Researcher: This site on pyrophosphatase asks a binder to cover nonpolar helical surface while accommodating the acidic and basic side chains beside it.

The target sequence is: MQAHSLSLSSLQAFQSLCHGAAVDGGWWNSLAWRDPDARKHFIAGKLALVHSEVSEALEAFRKDLMDDHLPERKGMEVEMADAVIRILDLAGALHLDVFGAAMEKIRYNATRADHLPANRALPGGKSI

The starting minibinder, of 63 residues, is: NKEAKAEEVQIYSSMVLIVHLAQGKPQYAHEMKHVLRKAIRLTNNGEYEKAKKLAQDLIDKLR

Computed backbone of the complex, before any changes:
Amino acid sequence: MQAHSLSLSSLQAFQSLCHGAAVDGGWWNSLAWRDPDARKHFIAGKLALVHSEVSEALEAFRKDLMDDHLPERKGMEVEMADAVIRILDLAGALHLDVFGAAMEKIRYNATRADHLPANRALPGGKSI
Amino acid sequence: NKEAKAEEVQIYSSMVLIVHLAQGKPQYAHEMKHVLRKAIRLTNNGEYEKAKKLAQDLIDKLR
Repeated sequence: MQAHSLSLSSLQAFQSLCHGAAVDGGWWNSLAWRDPDARKHFIAGKLALVHSEVSEALEAFRKDLMDDHLPERKGMEVEMADAVIRILDLAGALHLDVFGAAMEKIRYNATRADHLPANRALPGGKSI
Repeated sequence: NKEAKAEEVQIYSSMVLIVHLAQGKPQYAHEMKHVLRKAIRLTNNGEYEKAKKLAQDLIDKLR
């Protein structure tokens, strides 16, 4: 019970840590970010960086690579961690509560009738 | 600076194009990550022509 509630607040604090580190590193000083008309392009670029981390994770998985900088970790693991860090940095900048949303989606998905095995073959149920 | 803002927008648009062009080409994943990270670093330092060239070189390779 205590670990459950501390877990959520700790995850939200980690989001703030990721964004704070990026701000301290100067990653949010771009002119495009500061301009409401250009901001969407900056956000799209940040999402492209997330995509590149996932693509690198896939390549590391396909080749069973270890990480060059953390050599005791799988490359896939590190690239997935990089993707998480970038996602939480961006979410922090945009004031998006991705862990709250994730918790809500987990509960929603667990209770939908079309996700229950007994209901998938019935009229009105979904096959997947 | 209006000119610098336009340069940044171009570079971010090029990064999105790179992601699109590299879909289904996992052999480019490492190079894509390197190019995107370096283009951002160059852009943050005001080195827009270098960032544009770096991005364009990969776009040309992917096409």

Modeller: Every structure and binding outcome here is a computer prediction, not a measurement. Each round compares one swap with the incumbent, the best design so far.

Researcher: True or false: swapping binder glutamate 8 to glutamine would outperform the start.

Modeller: False, the two are predicted to tie. Glu8 hydrogen-bonds to the backbone of target Leu31 and Ala32. Glutamine keeps the Ala32 bond and rests against both residues.

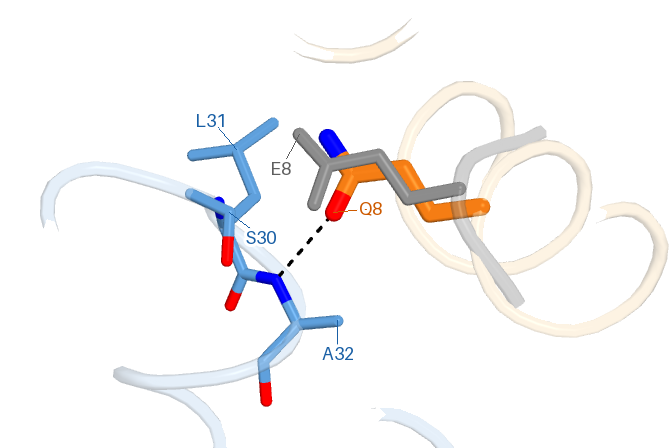
Glutamate 8 to glutamine near target Ser30, Leu31 and Ala32, with the old side chain gray, the new orange and the target blue. Dashes in these pictures mark polar contacts in a single prediction; the description keeps to bonds found in a majority of the models.

Researcher: What does glutamate 8 to leucine do?

Modeller: Predicted binding holds steady. Leucine gives up the backbone bonds but touches target Leu31 and Ala32, while binder Lys5 gains a salt bridge to target Asp37, possibly compensating.

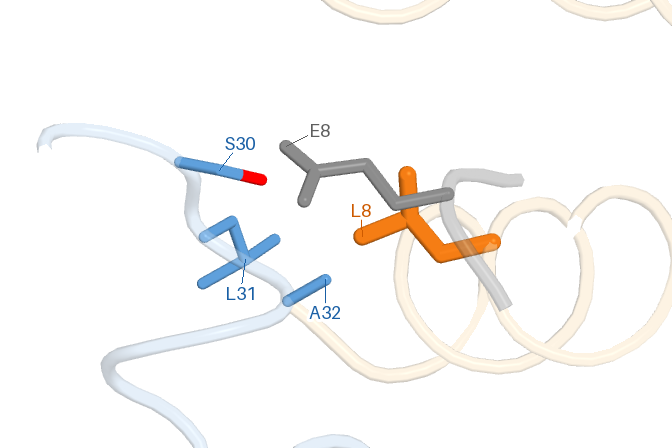
Glutamate 8 to leucine, with target Ser30, Leu31 and Ala32.

Researcher: Is binding diminished by arginine 41 to serine?

Modeller: No, it is predicted to be undiminished. Arginine only grazes target Trp27 and serine makes no lasting contact, so little seems at stake.

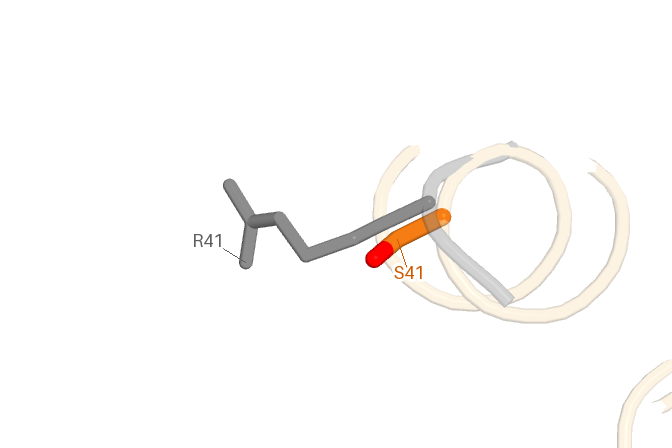
Arginine 41 to serine, with no target residue near enough to draw.

Researcher: Does glutamate 8 to valine retain, exceed or fall short of the incumbent's binding?

Modeller: It retains it, as modelled. Valine touches only target Ala32, suggesting that the backbone bonds are dispensable in this design.

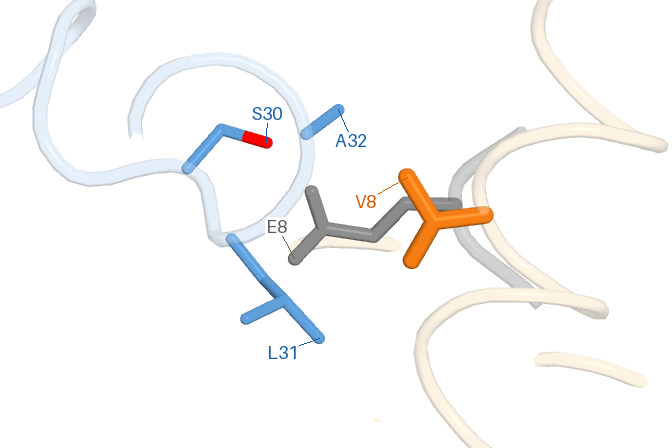
Glutamate 8 to valine, with target Ser30, Leu31 and Ala32.

Researcher: Does histidine 30 to methionine sacrifice binding strength?

Modeller: No, computed strength is preserved. The side-chain hydrogen bond and packing with target Glu56 go, but the binder's backbone still bonds to that residue.

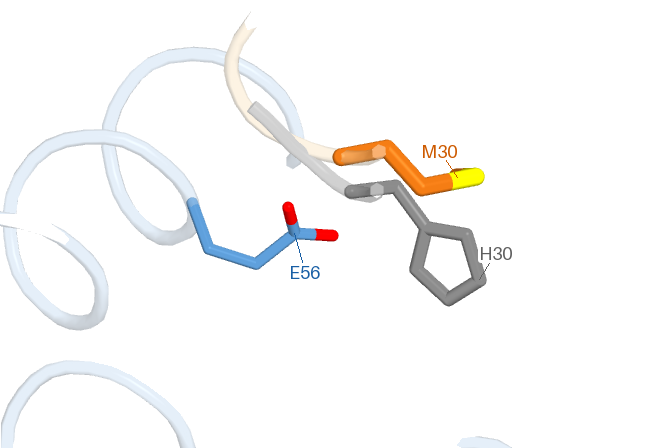
Histidine 30 to methionine, with target Glu56.

Researcher: Is valine 16 to methionine a gain-of-affinity swap?

Modeller: No, it reduces predicted affinity. Valine sits against target Ala44, where a longer side chain may not fit. The variant cannot be placed reliably, so crowding is only a guess.

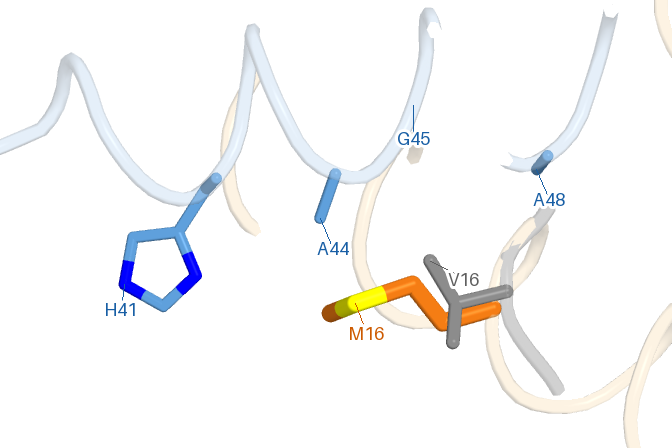
Valine 16 to methionine, with target His41, Ala44, Gly45 and Ala48.

Researcher: True or false: proline 26 to leucine would outperform the incumbent.

Modeller: False, it is expected to underperform. Proline lies against target Arg62, and its rigid ring may help shape the binder's second helix. The variant's placement is too uncertain to confirm this.

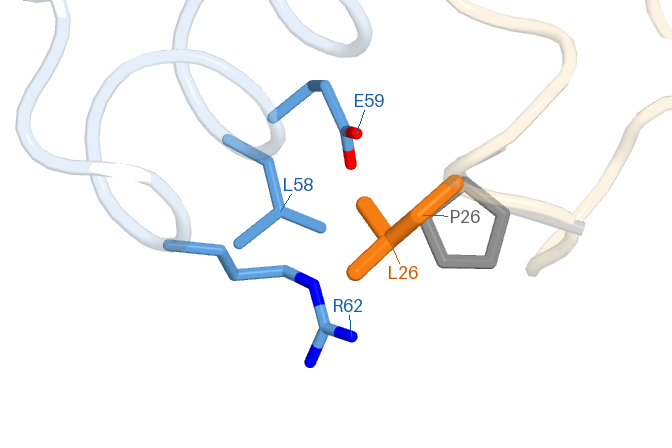
Proline 26 to leucine, laid onto the earlier design's pose, with target Leu58, Glu59 and Arg62.

Researcher: What does histidine 30 to serine do?

Modeller: Nothing notable to predicted binding, so the start remains the incumbent. Whether serine keeps histidine's bonds to target Glu56 is unclear, because this complex's arrangement is doubtful.

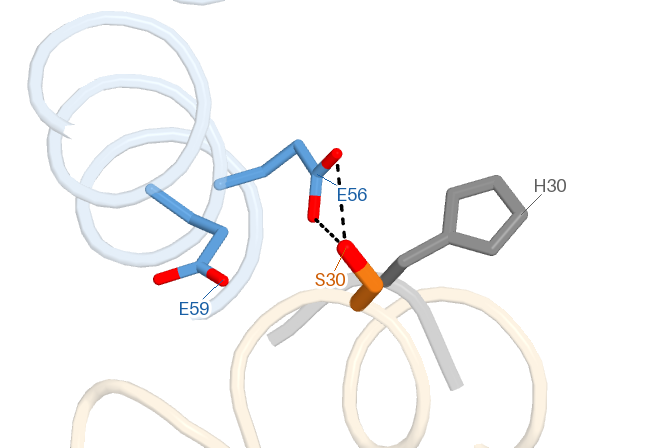
Histidine 30 to serine, with target Glu56 and Glu59.

Researcher: Is binding diminished by lysine 5 to isoleucine?

Modeller: No, predicted binding is greatly enhanced, and this becomes the incumbent. Lysine touches target Ala38 and forms a salt bridge with Asp35; isoleucine lies against target Leu31 and Asp35. Binder Glu8 and Tyr12 also gain hydrogen bonds to target Ser30. A branched nonpolar side chain probably seats this end of the first helix better.

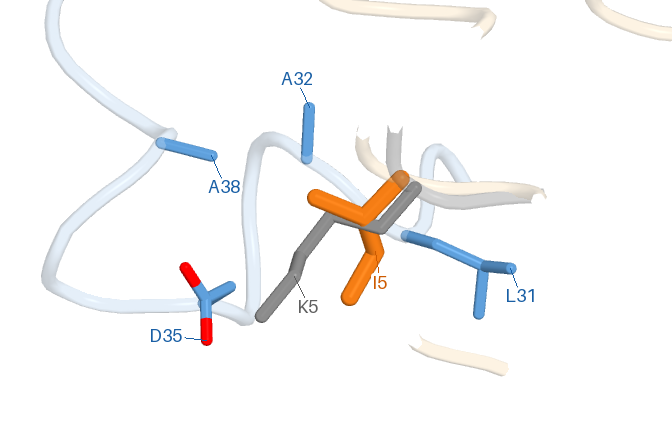
Lysine 5 to isoleucine, with target Leu31, Ala32, Asp35 and Ala38.

Researcher: With Ile5 in place, does glutamate 8 to leucine retain, exceed or fall short of the incumbent's binding?

Modeller: It falls short in the prediction. Leucine still touches target Leu31 and Ala32 but cannot bond to their backbone or to Ser30. This swap was neutral earlier, so glutamate's bonds seem to matter more alongside Ile5.

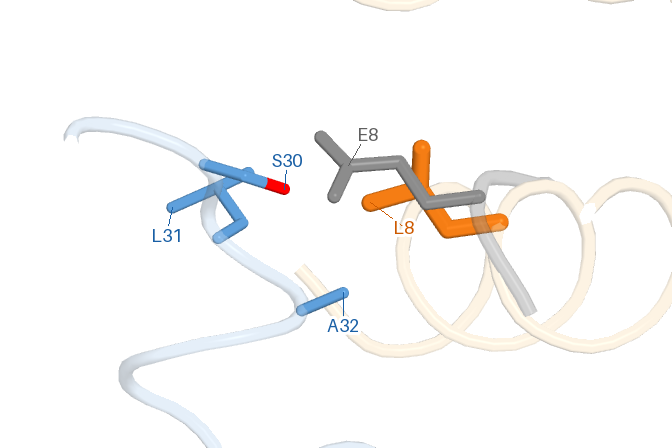
Glutamate 8 to leucine, with target Ser30, Leu31 and Ala32.

Researcher: Does histidine 30 to serine sacrifice strength in this incumbent?

Modeller: No, modelled strength is preserved. Serine bonds to target Glu56 through both backbone and side chain, as histidine does. Binder Tyr12 loses its bond to target Ser30 without evident cost.

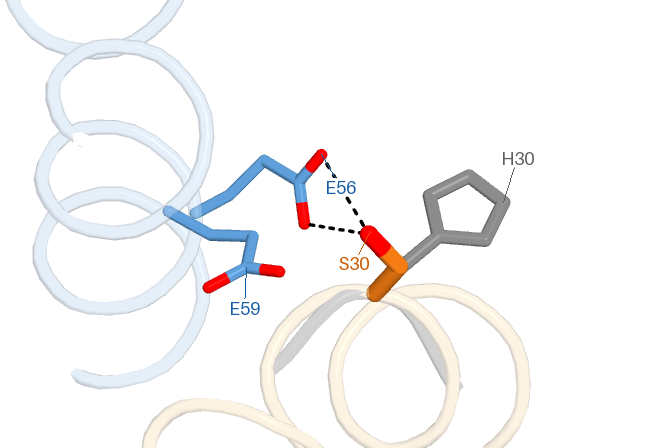
Histidine 30 to serine, with target Glu56 and Glu59.

Researcher: Is isoleucine 5 to threonine a gain-of-affinity swap?

Modeller: No, predicted affinity drops. Threonine keeps contact with target Asp35 but loses Leu31, and the binder's bonds to target Ser30 disappear. Both side chains are branched, so nonpolar bulk is probably what counts.

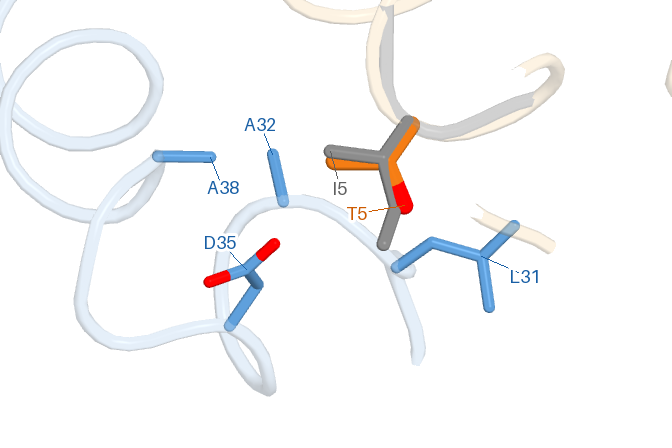
Isoleucine 5 to threonine, with target Leu31, Ala32, Asp35 and Ala38.

Researcher: True or false: glutamate 8 to aspartate would outperform the incumbent.

Modeller: False, it is predicted to do far worse. Aspartate keeps the hydrogen bonds but no longer nestles against target Leu31 and Ala32. Bonding with a shorter side chain may strain the fit, though the contacts hardly explain so large a loss.

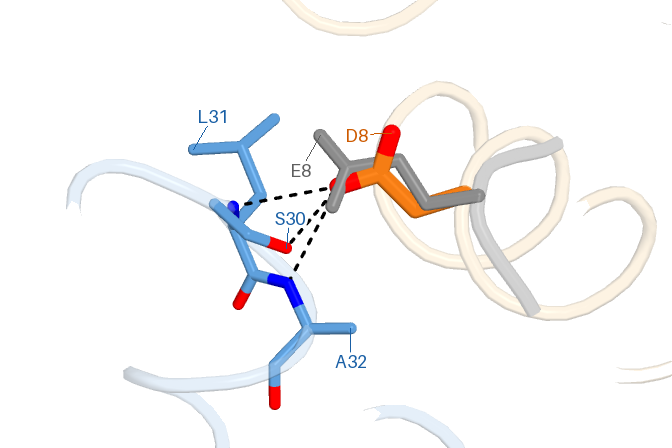
Glutamate 8 to aspartate, with target Ser30, Leu31 and Ala32.

Researcher: What does leucine 36 to arginine do?

Modeller: It sharply weakens predicted binding. Leucine covers target Ala48 and Leu49. Arginine does too, also reaching Ser52 and bonding to the Ala48 backbone, but burying its charge on this nonpolar patch probably costs more than those contacts repay.

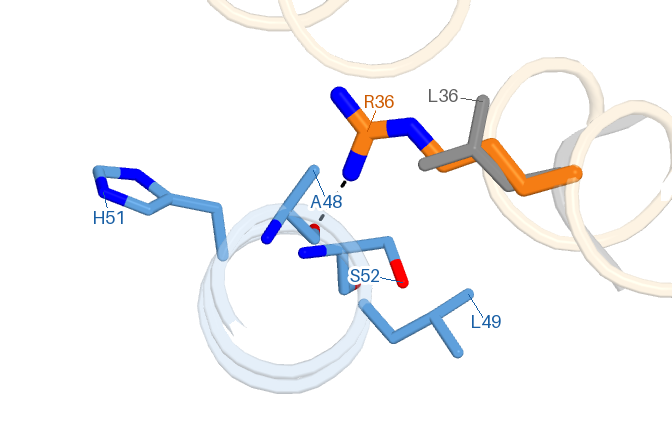
Leucine 36 to arginine, with target Ala48, Leu49, His51 and Ser52.

Researcher: Is binding diminished by lysine 33 to asparagine?

Modeller: No, computed binding is enhanced, and Asn33 joins Ile5 in the incumbent. Lysine's salt bridges to target Glu53, Glu79 and Asp82 give way to hydrogen bonds with Ser52 and Glu53. Binder Arg37 now pairs with Glu53 and Asp82, so the gain may come from adding close hydrogen bonds while a neighbour serves the acids.

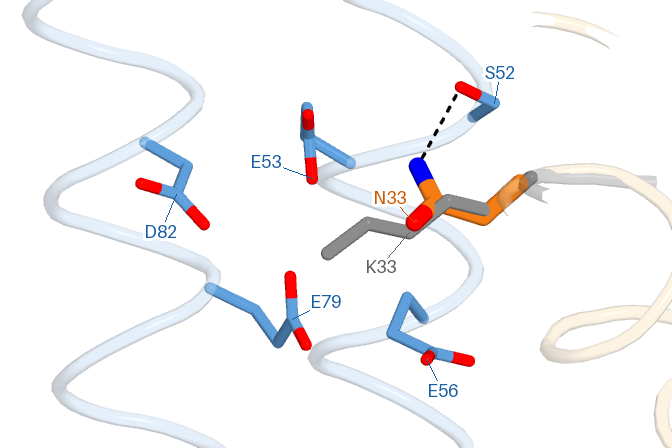
Lysine 33 to asparagine, with target Ser52, Glu53, Glu56, Glu79 and Asp82.

Researcher: Does tyrosine 12 to asparagine retain, exceed or fall short of the incumbent's binding?

Modeller: It is expected to retain it. Both side chains meet target His41 and Phe42, with asparagine trading Ala32 for Gly45. The aromatic ring appears optional.

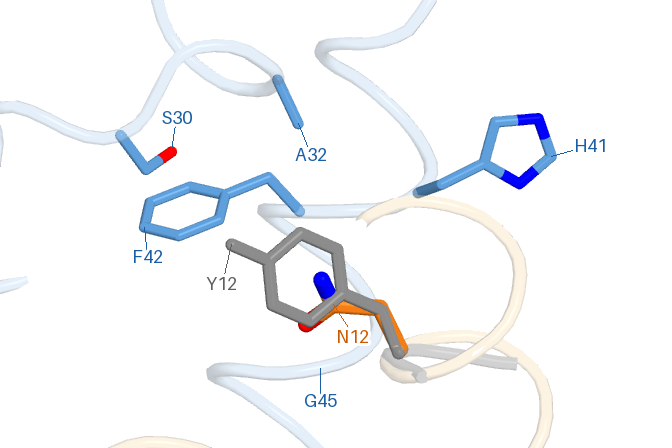
Tyrosine 12 to asparagine, with target Ala32, His41, Phe42 and Gly45.

Researcher: Does methionine 32 to glutamine sacrifice strength?

Modeller: No, predicted strength is preserved, and the incumbent stands. Both lean on target Ser52, which seems to accept a polar or nonpolar partner of this length.

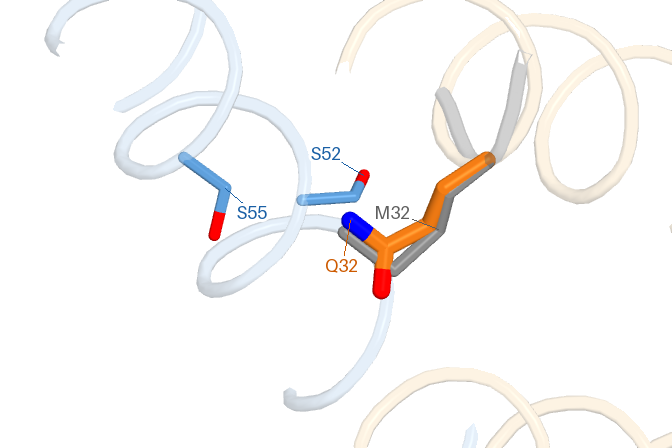
Methionine 32 to glutamine, with target Ser52 and Ser55.

Researcher: Is isoleucine 40 to glutamate a gain-of-affinity swap?

Modeller: Yes, predicted affinity improves, and the swap is kept. Glutamate preserves the contact with target Leu49, adds Trp27, and forms salt bridges with Lys46 and Arg86. Matching those charges probably outweighs binder Met15 losing touch with target Gly45 and Leu49.

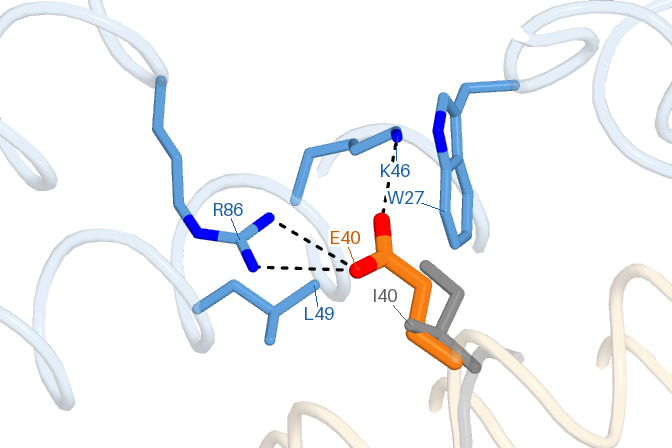
Isoleucine 40 to glutamate, with target Trp27, Lys46, Leu49 and Arg86.

Researcher: Which design is best overall?

Modeller: The one carrying Ile5, Asn33 and Glu40, predicted to bind far better than the start, with a confidently modelled interface.

Its sequence is: NKEAIAEEVQIYSSMVLIVHLAQGKPQYAHEMNHVLRKAERLTNNGEYEKAKKLAQDLIDKLR

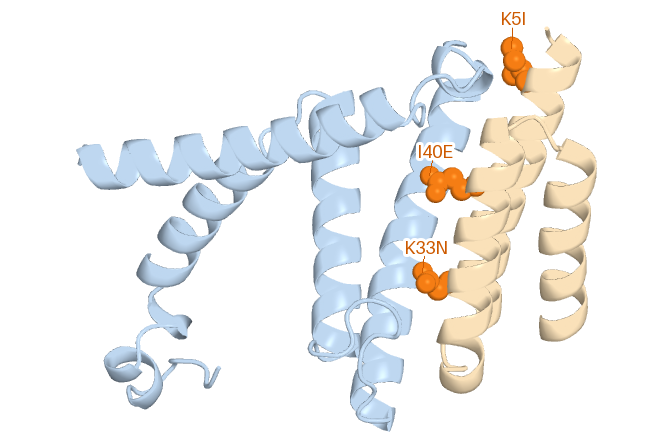
The final complex, with the target pale blue, the binder pale orange and side chains that differ from the start as orange spheres.

Researcher: What does this target want from a binder?

Modeller: On the binder's first helix, the predictions favor nonpolar bulk at position 5 against target Leu31, together with glutamate at 8 to bond with target Ser30 and the adjoining backbone. Position 16 suits a compact valine.

On the second helix, they favor a neutral hydrogen-bonding residue at 33, with binder Arg37 serving the target's acidic cluster. They also favor leucine at 36 over the nonpolar patch, and an acid at 40 facing target Lys46 and Arg86.

Binder positions 12, 30, 32 and 41 tolerate the swaps tried. The predictions argue most strongly against arginine at 36, aspartate at 8 and lysine at 5. They also disfavor threonine at 5, methionine at 16, leucine in place of Pro26 and, once Ile5 is present, leucine at 8.